Client: What is the target, and where does the binder sit on it?

Consultant: It is a double zinc ribbon domain-containing protein from the bacterial candidate phyla. The site combines a largely hydrophobic N-terminal stretch with helices and loops rich in arginine and lysine.

Client: Here is the target sequence: MWKEWALAFVDLLFPPFCPLCRARLDEGRRDPLCGPCWDGLERLPPPYCRTCGRPFPAFEGGRPVEGSPCEACRRRRPPFGYARAAAVYGERVREAVHALKFKGKTALARPLGDLLAEAGSAMLAVGAVDCLVPVPLHPSREAERGFNQSVLLANRVGRRWGVPVEPRALRRRRPTLSQTDLDAERRRANVRGAFTLSRSAAVEGRHVLLIDDVFTTGATVAECARVLLEAGASAVGVLTLARVP

And here is the starting design, a 72-residue minibinder: DINSLLRGMSIEQLEAFFRTLLGLARSPAVRDDIERGARRIIRNKRESGGENSDDDLDYMRELAYEAIEDAP

A model of the two together, with the target as the first chain:
């Protein structure tokens, strides 16, 4: 009862607008994204690769057995045990990620974190996850941007699941080039050695879930997973908001 | 109007706002979001020397929602 009055008071002080399109939202609603913007976030359809989460083509002869690895993962197995993405990196999802990362629309972290938590609950065994580790930004980039979007997403997911978040478990010690201009081999070289474990991290024996915004080739999360496994993590999974198909 | 009052909140008023939210929130993840948000929004206020931005007000609203939902 008091929470409903408090939320109504917040709506009076801060009129609710969709952080993506600025459409006026209904008062007292808990979803800070309008229906059209929410519906435009294209979910990743099954079936997908058991390892990297790449969706299988719809017309591929004979349906792949659920839980099959894709050809790329068979050829080169990544260090993480699995990766799952909530959405396809389509136009609306790209627009939302861009707004969060580069326009500082941090209010998007709540609806996008909710999407991530819902997808993760459908796609992986949440009860087996011991902690969430957001992929770190380099300190200079975090200072420039004023936040790390992966921390914001991880905190929302952790709240929803009741799973601890370790936002300082990893540190990015080297700035890296933008990966949008690099091929897969160059992306792996670009991130090699860029991450180290913080002295305060306690990952030994734990099932760690890495949280990030976009999975492209997986080079960043693969390097993070390698560092965590070398530190004694029992398993490393990946959950991202979106992936490139 | 109400929006101009929020846009004009001083650093002291912003600190009081975030202190209130920290008094409500119990989970470490929500408290971490509030603390990080406070540092960023207060820094933005200091660096701009002007009104609070629409994006910062939007995030203050979301942090208030999270704190109220997290309260006992």
């Amino acid at each position: 009862m008091w929470k409903e009055w408090a939320l109504a008071f917040v709506d009076l002080l801060f009129p609710p607008f969709c952080p993506l399109c600025r459409a006026r939202l209904d008062e007292g609603r808990r979803d800070p994204l309008c229906g059209p913007c929410w519906d435009g976030l294209e979910r990743l359809p099954p079936p997908y690769c058991r390892t990297c989460g790449r969706p299988f083509p719809a017309f591929e002869g004979g349906r792949p057995v659920e839980g099959s690895p894709c050809e790329a993962c068979r050829r080169r197995r990544p260090p993480f045990g699995y990766a799952r993405a909530a959405a396809v990196y389509g136009e609306r999802v790209r627009e939302a990620v861009h707004a969060l990362k580069f326009k500082g629309k941090t209010a998007l972290a709540r609806p996008l974190g909710d999407l991530l938590a819902e997808a993760g609950s459908a796609m992986l065994a949440v009860g087996a996850v011991d902690c969430l580790v957001p992929v770190p930004l380099h300190p200079s980039r975090e200072a420039e941007r004023g936040f790390n979007q992966s921390v914001l997403l991880a905190n929302r997911v952790g709240r929803r699941w009741g799973v601890p978040v370790e936002p300082r478990a990893l540190r990015r010690r080297r700035p890296t080039l933008s990966q949008t201009d690099l091929d897969a081999e160059r992306r792996r070289a670009n991130v090699r050695g860029a991450f180290t474990l913080s002295r305060s991290a306690a990952v030994e024996g734990r099932h760690v879930l890495l949280i990030d915004d976009v999975f492209t080739t997986g080079a960043t999360v693969a390097e993070c997973a390698r560092v965590l496994l070398e530190a004694g993590a029992s398993a490393v999974g990946v959950l991202t908001l979106a992936r490139v198909p | 109007d109400i929006n101009s009052l929020l846009r004009g909140m001083s650093i002291e008023q912003l600190e009081a706002f975030f202190r209130t939210l920290l008094g409500l929130a119990r989970s470490p993840a929500v408290r971490d979001d509030i603390e990080r948000g406070a540092r960023r929004i207060i820094r933005n206020k200091r660096e701009s020397g002007g009104e609070n931005s629409d994006d910062d007000l939007d995030y203050m609203r979301e942090l208030a929602y999270e704190a109220i939902e997290d309260a006992p």

How should I read the comparisons?

Consultant: The structures and binding effects, however plausible, are computed rather than measured. Each variant adds a binder mutation to the parent sequence, meaning the best design so far, and is judged against it.

Client: What happens with E66->D, in the binder's fourth helix?

Consultant: E66 forms a salt bridge with target R156. With the mutation, predicted affinity increases, and D66 joins the parent sequence. The aspartate pairs with target R110, R156 and R159, although binder E69 and D70 each lose an interaction with R159. The shorter side chain probably places its charge better within this arginine cluster.

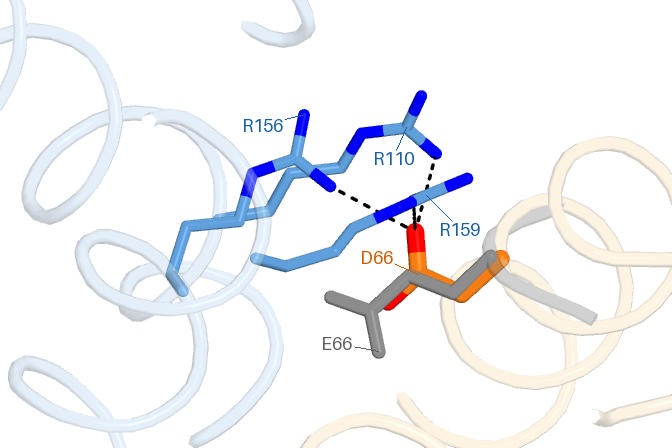
E66->D, with the old side chain in gray, the new one in orange, and target R110, R156 and R159 in blue. Throughout, dashed lines are the polar contacts of just the one model drawn; only those that persist from model to model count as bonds in the text.

Client: And E62->A, one turn earlier?

Consultant: E62 lies against target P32 and A107 and pairs with R110. The modelled interface improves, so A62 is carried forward. Alanine only grazes R110, and the nearby salt bridges rearrange: target R159 gains binder D70 and loses D66 and E69. Thinning a crowded group of acids may help, but the contacts alone do not explain the gain.

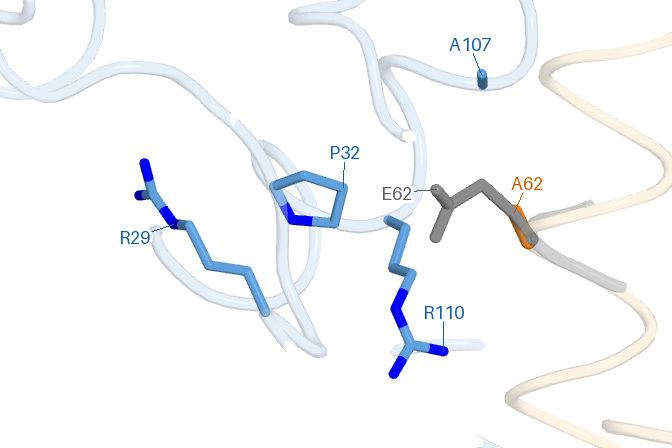
E62->A beside target R29, P32, A107 and R110.

Client: What does E69->W do?

Consultant: E69 has a salt bridge to target R110 and a backbone hydrogen bond to target K3. Predicted affinity decreases, and E69 stays. Tryptophan keeps the backbone bond and rests against target L7 and R30, but the salt bridge goes, as does one between binder D55 and target K105. The added packing apparently cannot repay the lost charge pairing.

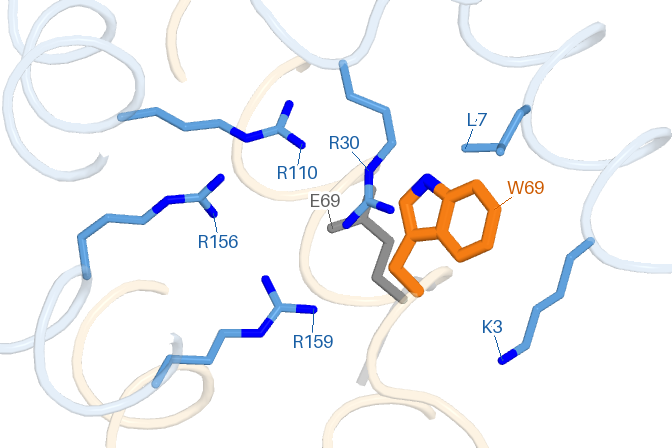
E69->W among target K3, L7, R30 and R110.

Client: How about F17->Q, in the second helix?

Consultant: Binder F17 sits against target F14. Here the modelled interface deteriorates sharply. Glutamine finds no lasting partner, and binder R43 loses its hydrogen bond to the backbone of target A143. A polar amide is probably a poor substitute for an aromatic ring in covering this hydrophobic spot.

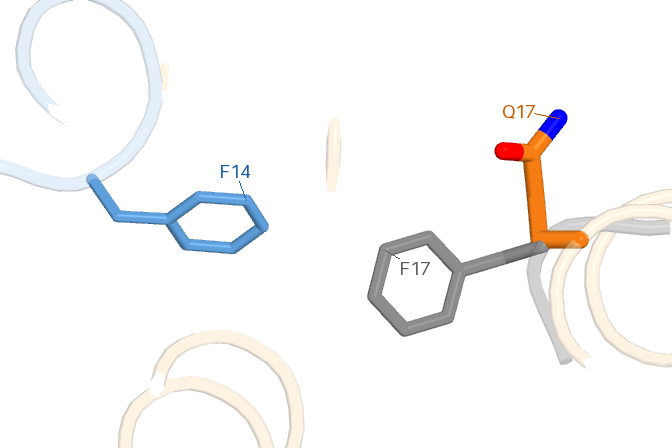
F17->Q next to target F14.

Client: Back in the fourth helix, what about Y59->F?

Consultant: Y59 contacts target T106. Predicted affinity is essentially unchanged, and the parent sequence keeps tyrosine. Phenylalanine still meets T106 and also reaches target L152, which suggests that the ring does the packing and the hydroxyl adds little.

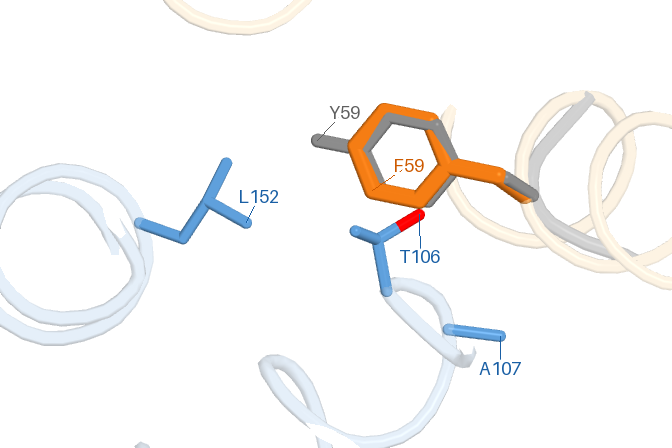
Y59->F with target T106, A107 and L152.

Client: And its neighbour, D58->A?

Consultant: D58 makes a salt bridge with target R22. This variant shows a decrease in predicted affinity. Alanine merely brushes target A107, and no other contacts shift, so the missing charge pair is the likely cause. Unlike the acid at binder position 62, this one seems to earn its place.

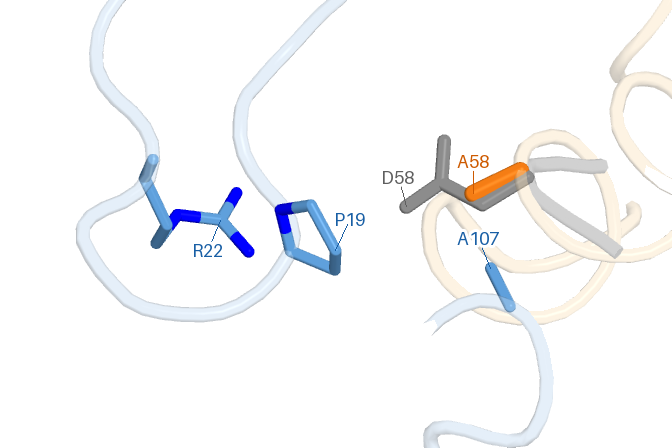
D58->A near target P19, R22 and A107.

Client: What follows from the charge reversal R36->E, in the third helix?

Consultant: R36 pairs with target E142 and leans on V151, while lying near the like charge of target R168. The modelled interface deteriorates. Glutamate touches target F147 and hydrogen-bonds to the backbone of N148, but it puts a negative charge close to E142. Binder D32 and R40 also lose hydrogen bonds. Repulsion and disturbed neighbours plausibly outweigh the new contacts.

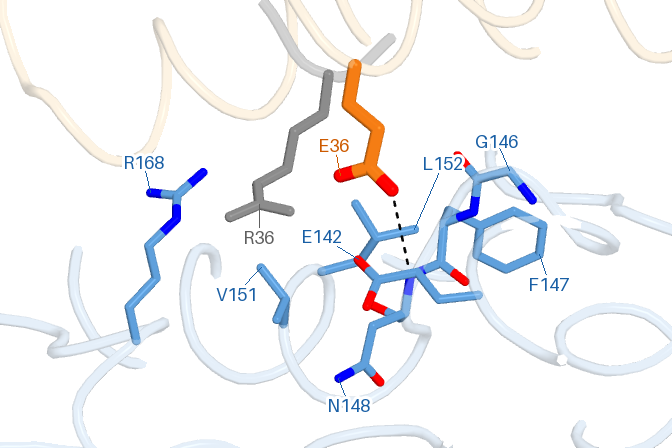
R36->E amid target E142, F147, N148, V151 and R168.

Client: How does Y65->R fare?

Consultant: Y65, in the fourth helix, nestles among target L7, V10, D11, R30 and R110, and hydrogen-bonds to D11. With arginine, predicted affinity decreases. The new side chain forms a salt bridge with D11 and still touches L7, but gives up the remaining packing. The broad ring appears to be worth more here than an extra charge pair.

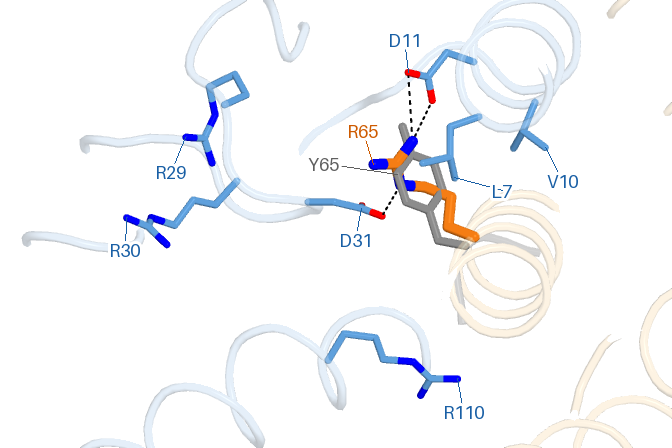
Y65->R with target L7, V10, D11, R30 and R110.

Client: And Y65->D at the same position?

Consultant: It replaces the same tyrosine, with its wide packing and its bond to target D11. The modelled interface deteriorates severely. No reliable binding pose emerges, so there are no new contacts to describe. Aspartate presumably leaves target L7 and V10 uncovered while bringing a like charge toward D11.

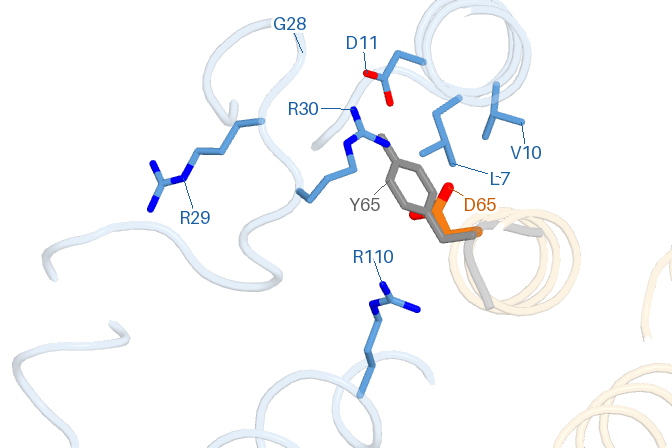
Y65->D and target L7, V10, D11, R30 and R110.

Client: What about D55->N, near the start of that helix?

Consultant: D55 forms a salt bridge with target K105. Predicted affinity increases greatly, and N55 enters the parent sequence alongside A62 and D66. Asparagine hydrogen-bonds to the backbone of target K103 and settles against G104 and K105, although binder N3 and R43 lose contacts elsewhere. Its amide can donate a hydrogen bond, which a charged aspartate cannot, and that probably suits the exposed backbone of this loop.

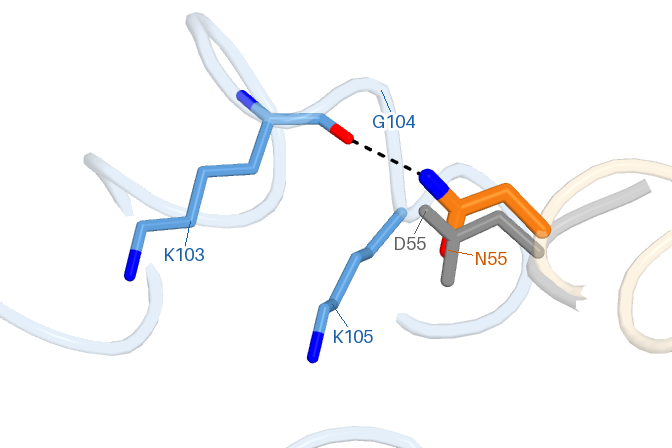
D55->N beside target K103, G104 and K105.

Client: Returning to position 66, what does D66->W do?

Consultant: In the parent sequence, D66 bridges target R110 and R156. There is a large decrease in predicted affinity. Tryptophan lies against R156 but forms neither salt bridge, and gains elsewhere, including binder E69 pairing with R156, do not compensate. With aspartate also preferred over glutamate, the arginine cluster seems to favor a compact negative charge.

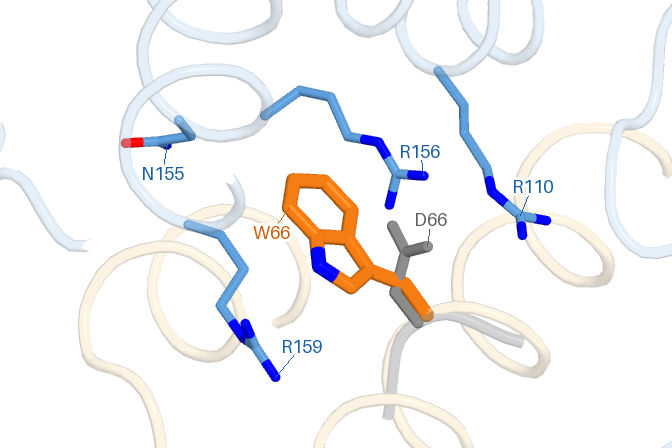
D66->W among target R110, N155, R156 and R159.

Client: And R36->S?

Consultant: In the current parent sequence, R36 touches target V151 and sits near R168, without its earlier salt bridge to E142. The modelled interface holds about level, and arginine is retained. Serine makes no persistent target contact, while binder R43 regains its bond to the backbone of target A143. The arginine itself therefore seems to contribute little in this setting.

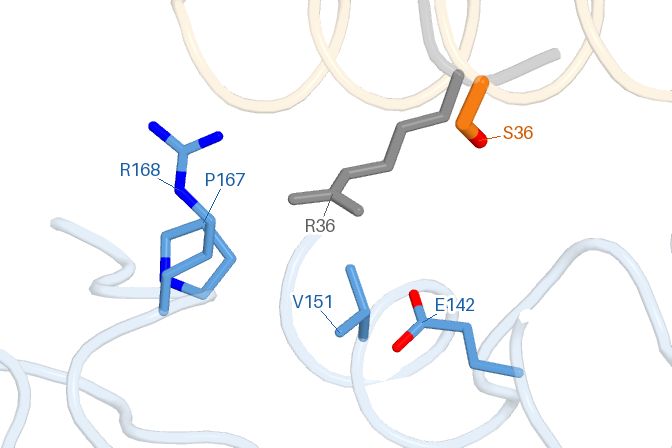
R36->S with target E142, V151, P167 and R168.

Client: What happens with P72->D, at the binder's C-terminus?

Consultant: P72 has only glancing contact with target W2 and K3. Predicted affinity stays much the same, so the mutation is not carried forward. Aspartate skims the same two residues, and this loop position is probably too peripheral for the exchange to matter.

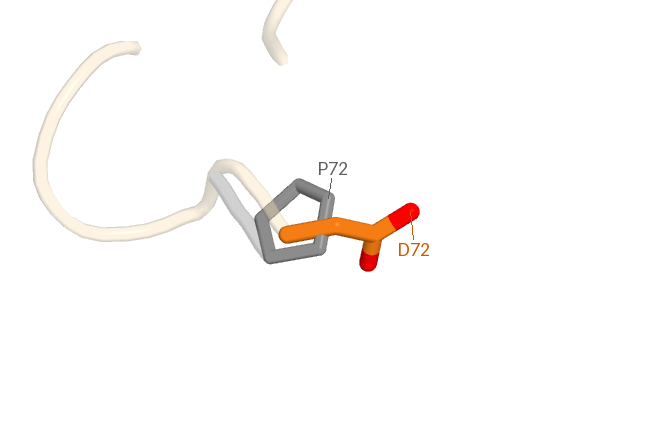
P72->D, with no target residue near enough to be drawn.

Client: How about I68->W, in the fourth helix?

Consultant: I68 fits among W2, K3, A6 and L7 on the target's N-terminal helix. The modelled interface deteriorates drastically. The binder can no longer be placed with confidence, so any explanation is tentative, but a space that suits isoleucine may be too small for an indole ring.

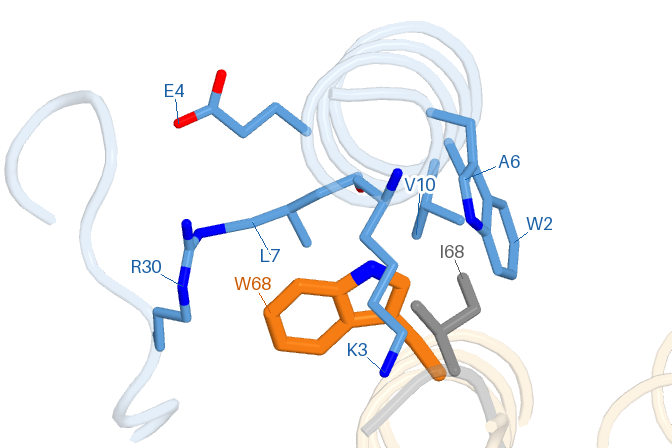
I68->W with target W2, K3, A6 and L7.

Client: What does R36->D give?

Consultant: Again the parent's arginine rests on target V151, close to R168. Predicted affinity decreases steeply. Aspartate has no stable target partner, binder A29 and D32 lose their hold on target N155, and binder N55 no longer touches target G104. Since serine is tolerated and both acids are penalized, the trouble is probably negative charge near target E142, more than the absence of arginine.

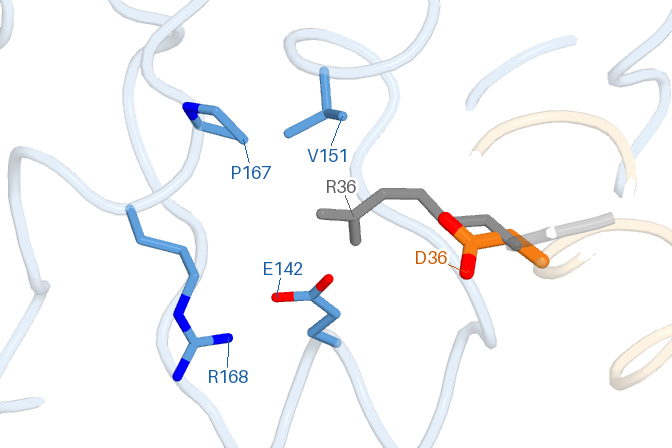
R36->D near target E142, V151, P167 and R168.

Client: And D33->L, one turn earlier in the third helix?

Consultant: D33 lies against target N155 and hydrogen-bonds to it. The result is a large deterioration of the modelled interface. Leucine still touches N155, but its side chain cannot make that bond. Binder A29 and D32 also lose N155, and binder R36 loses target V151, so the aspartate may help seat this whole stretch of helix.

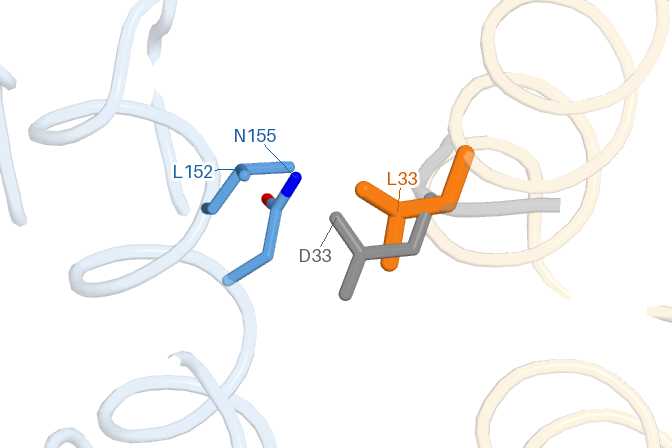
D33->L beside target L152 and N155.

Client: What about R40->H, further along that helix?

Consultant: R40 hydrogen-bonds to target T106 and stretches across T106, G146 and F147. Predicted affinity decreases with histidine. It keeps G146 and F147 and bonds to the G146 backbone, but loses T106, while binder E69 loses a salt bridge to target R30. Histidine is probably too short to span both parts of the site.

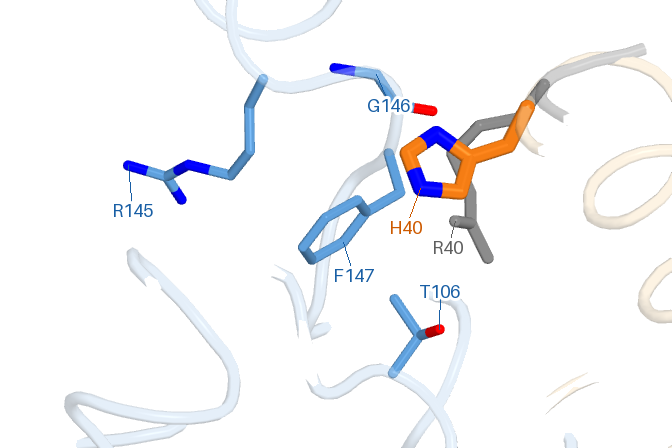
R40->H with target T106, R145, G146 and F147.

Client: Which variant ranks highest overall?

Consultant: The one combining D55->N, E62->A and E66->D. Its predicted affinity is far above that of the starting design, and its interface is modelled with confidence. Its sequence is: DINSLLRGMSIEQLEAFFRTLLGLARSPAVRDDIERGARRIIRNKRESGGENSDNDLDYMRALAYDAIEDAP

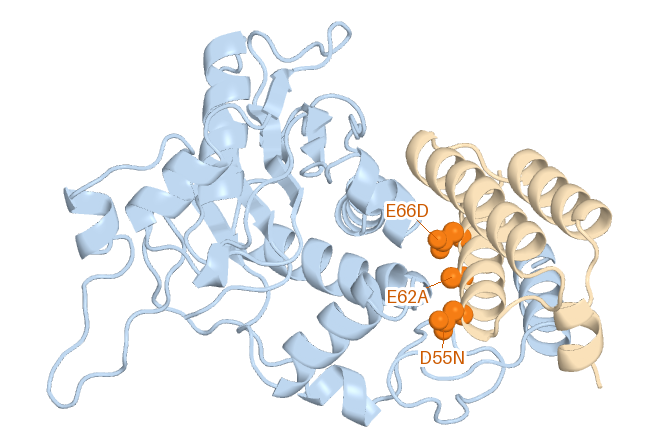
The whole final complex, with the target in pale blue, the binder in pale orange, and the side chains that differ from the start as orange spheres.

Client: So what does this target want from a binder?

Consultant: The predictions favor well-fitted hydrophobic side chains along the target's N-terminal stretch: an aromatic ring at binder position 17 against target F14, tyrosine at 65 over target L7, V10 and D11, and isoleucine at 68. Either tyrosine or phenylalanine serves at 59.

On the basic surfaces, they favor selectively placed acids: binder D58 for target R22, and binder D66 and E69 for the arginine cluster. Neutral residues do better at two other positions, with alanine at 62 and asparagine at 55, where the amide reaches the target's backbone. In the third helix, they favor binder D33 bonding to target N155 and the long R40 reaching target T106.

They disfavor acids at binder position 36, tryptophan at 66, 68 or 69, leucine at 33, and polar or charged replacements for the rings at 17 and 65. Serine at 36 and aspartate at 72 make little predicted difference.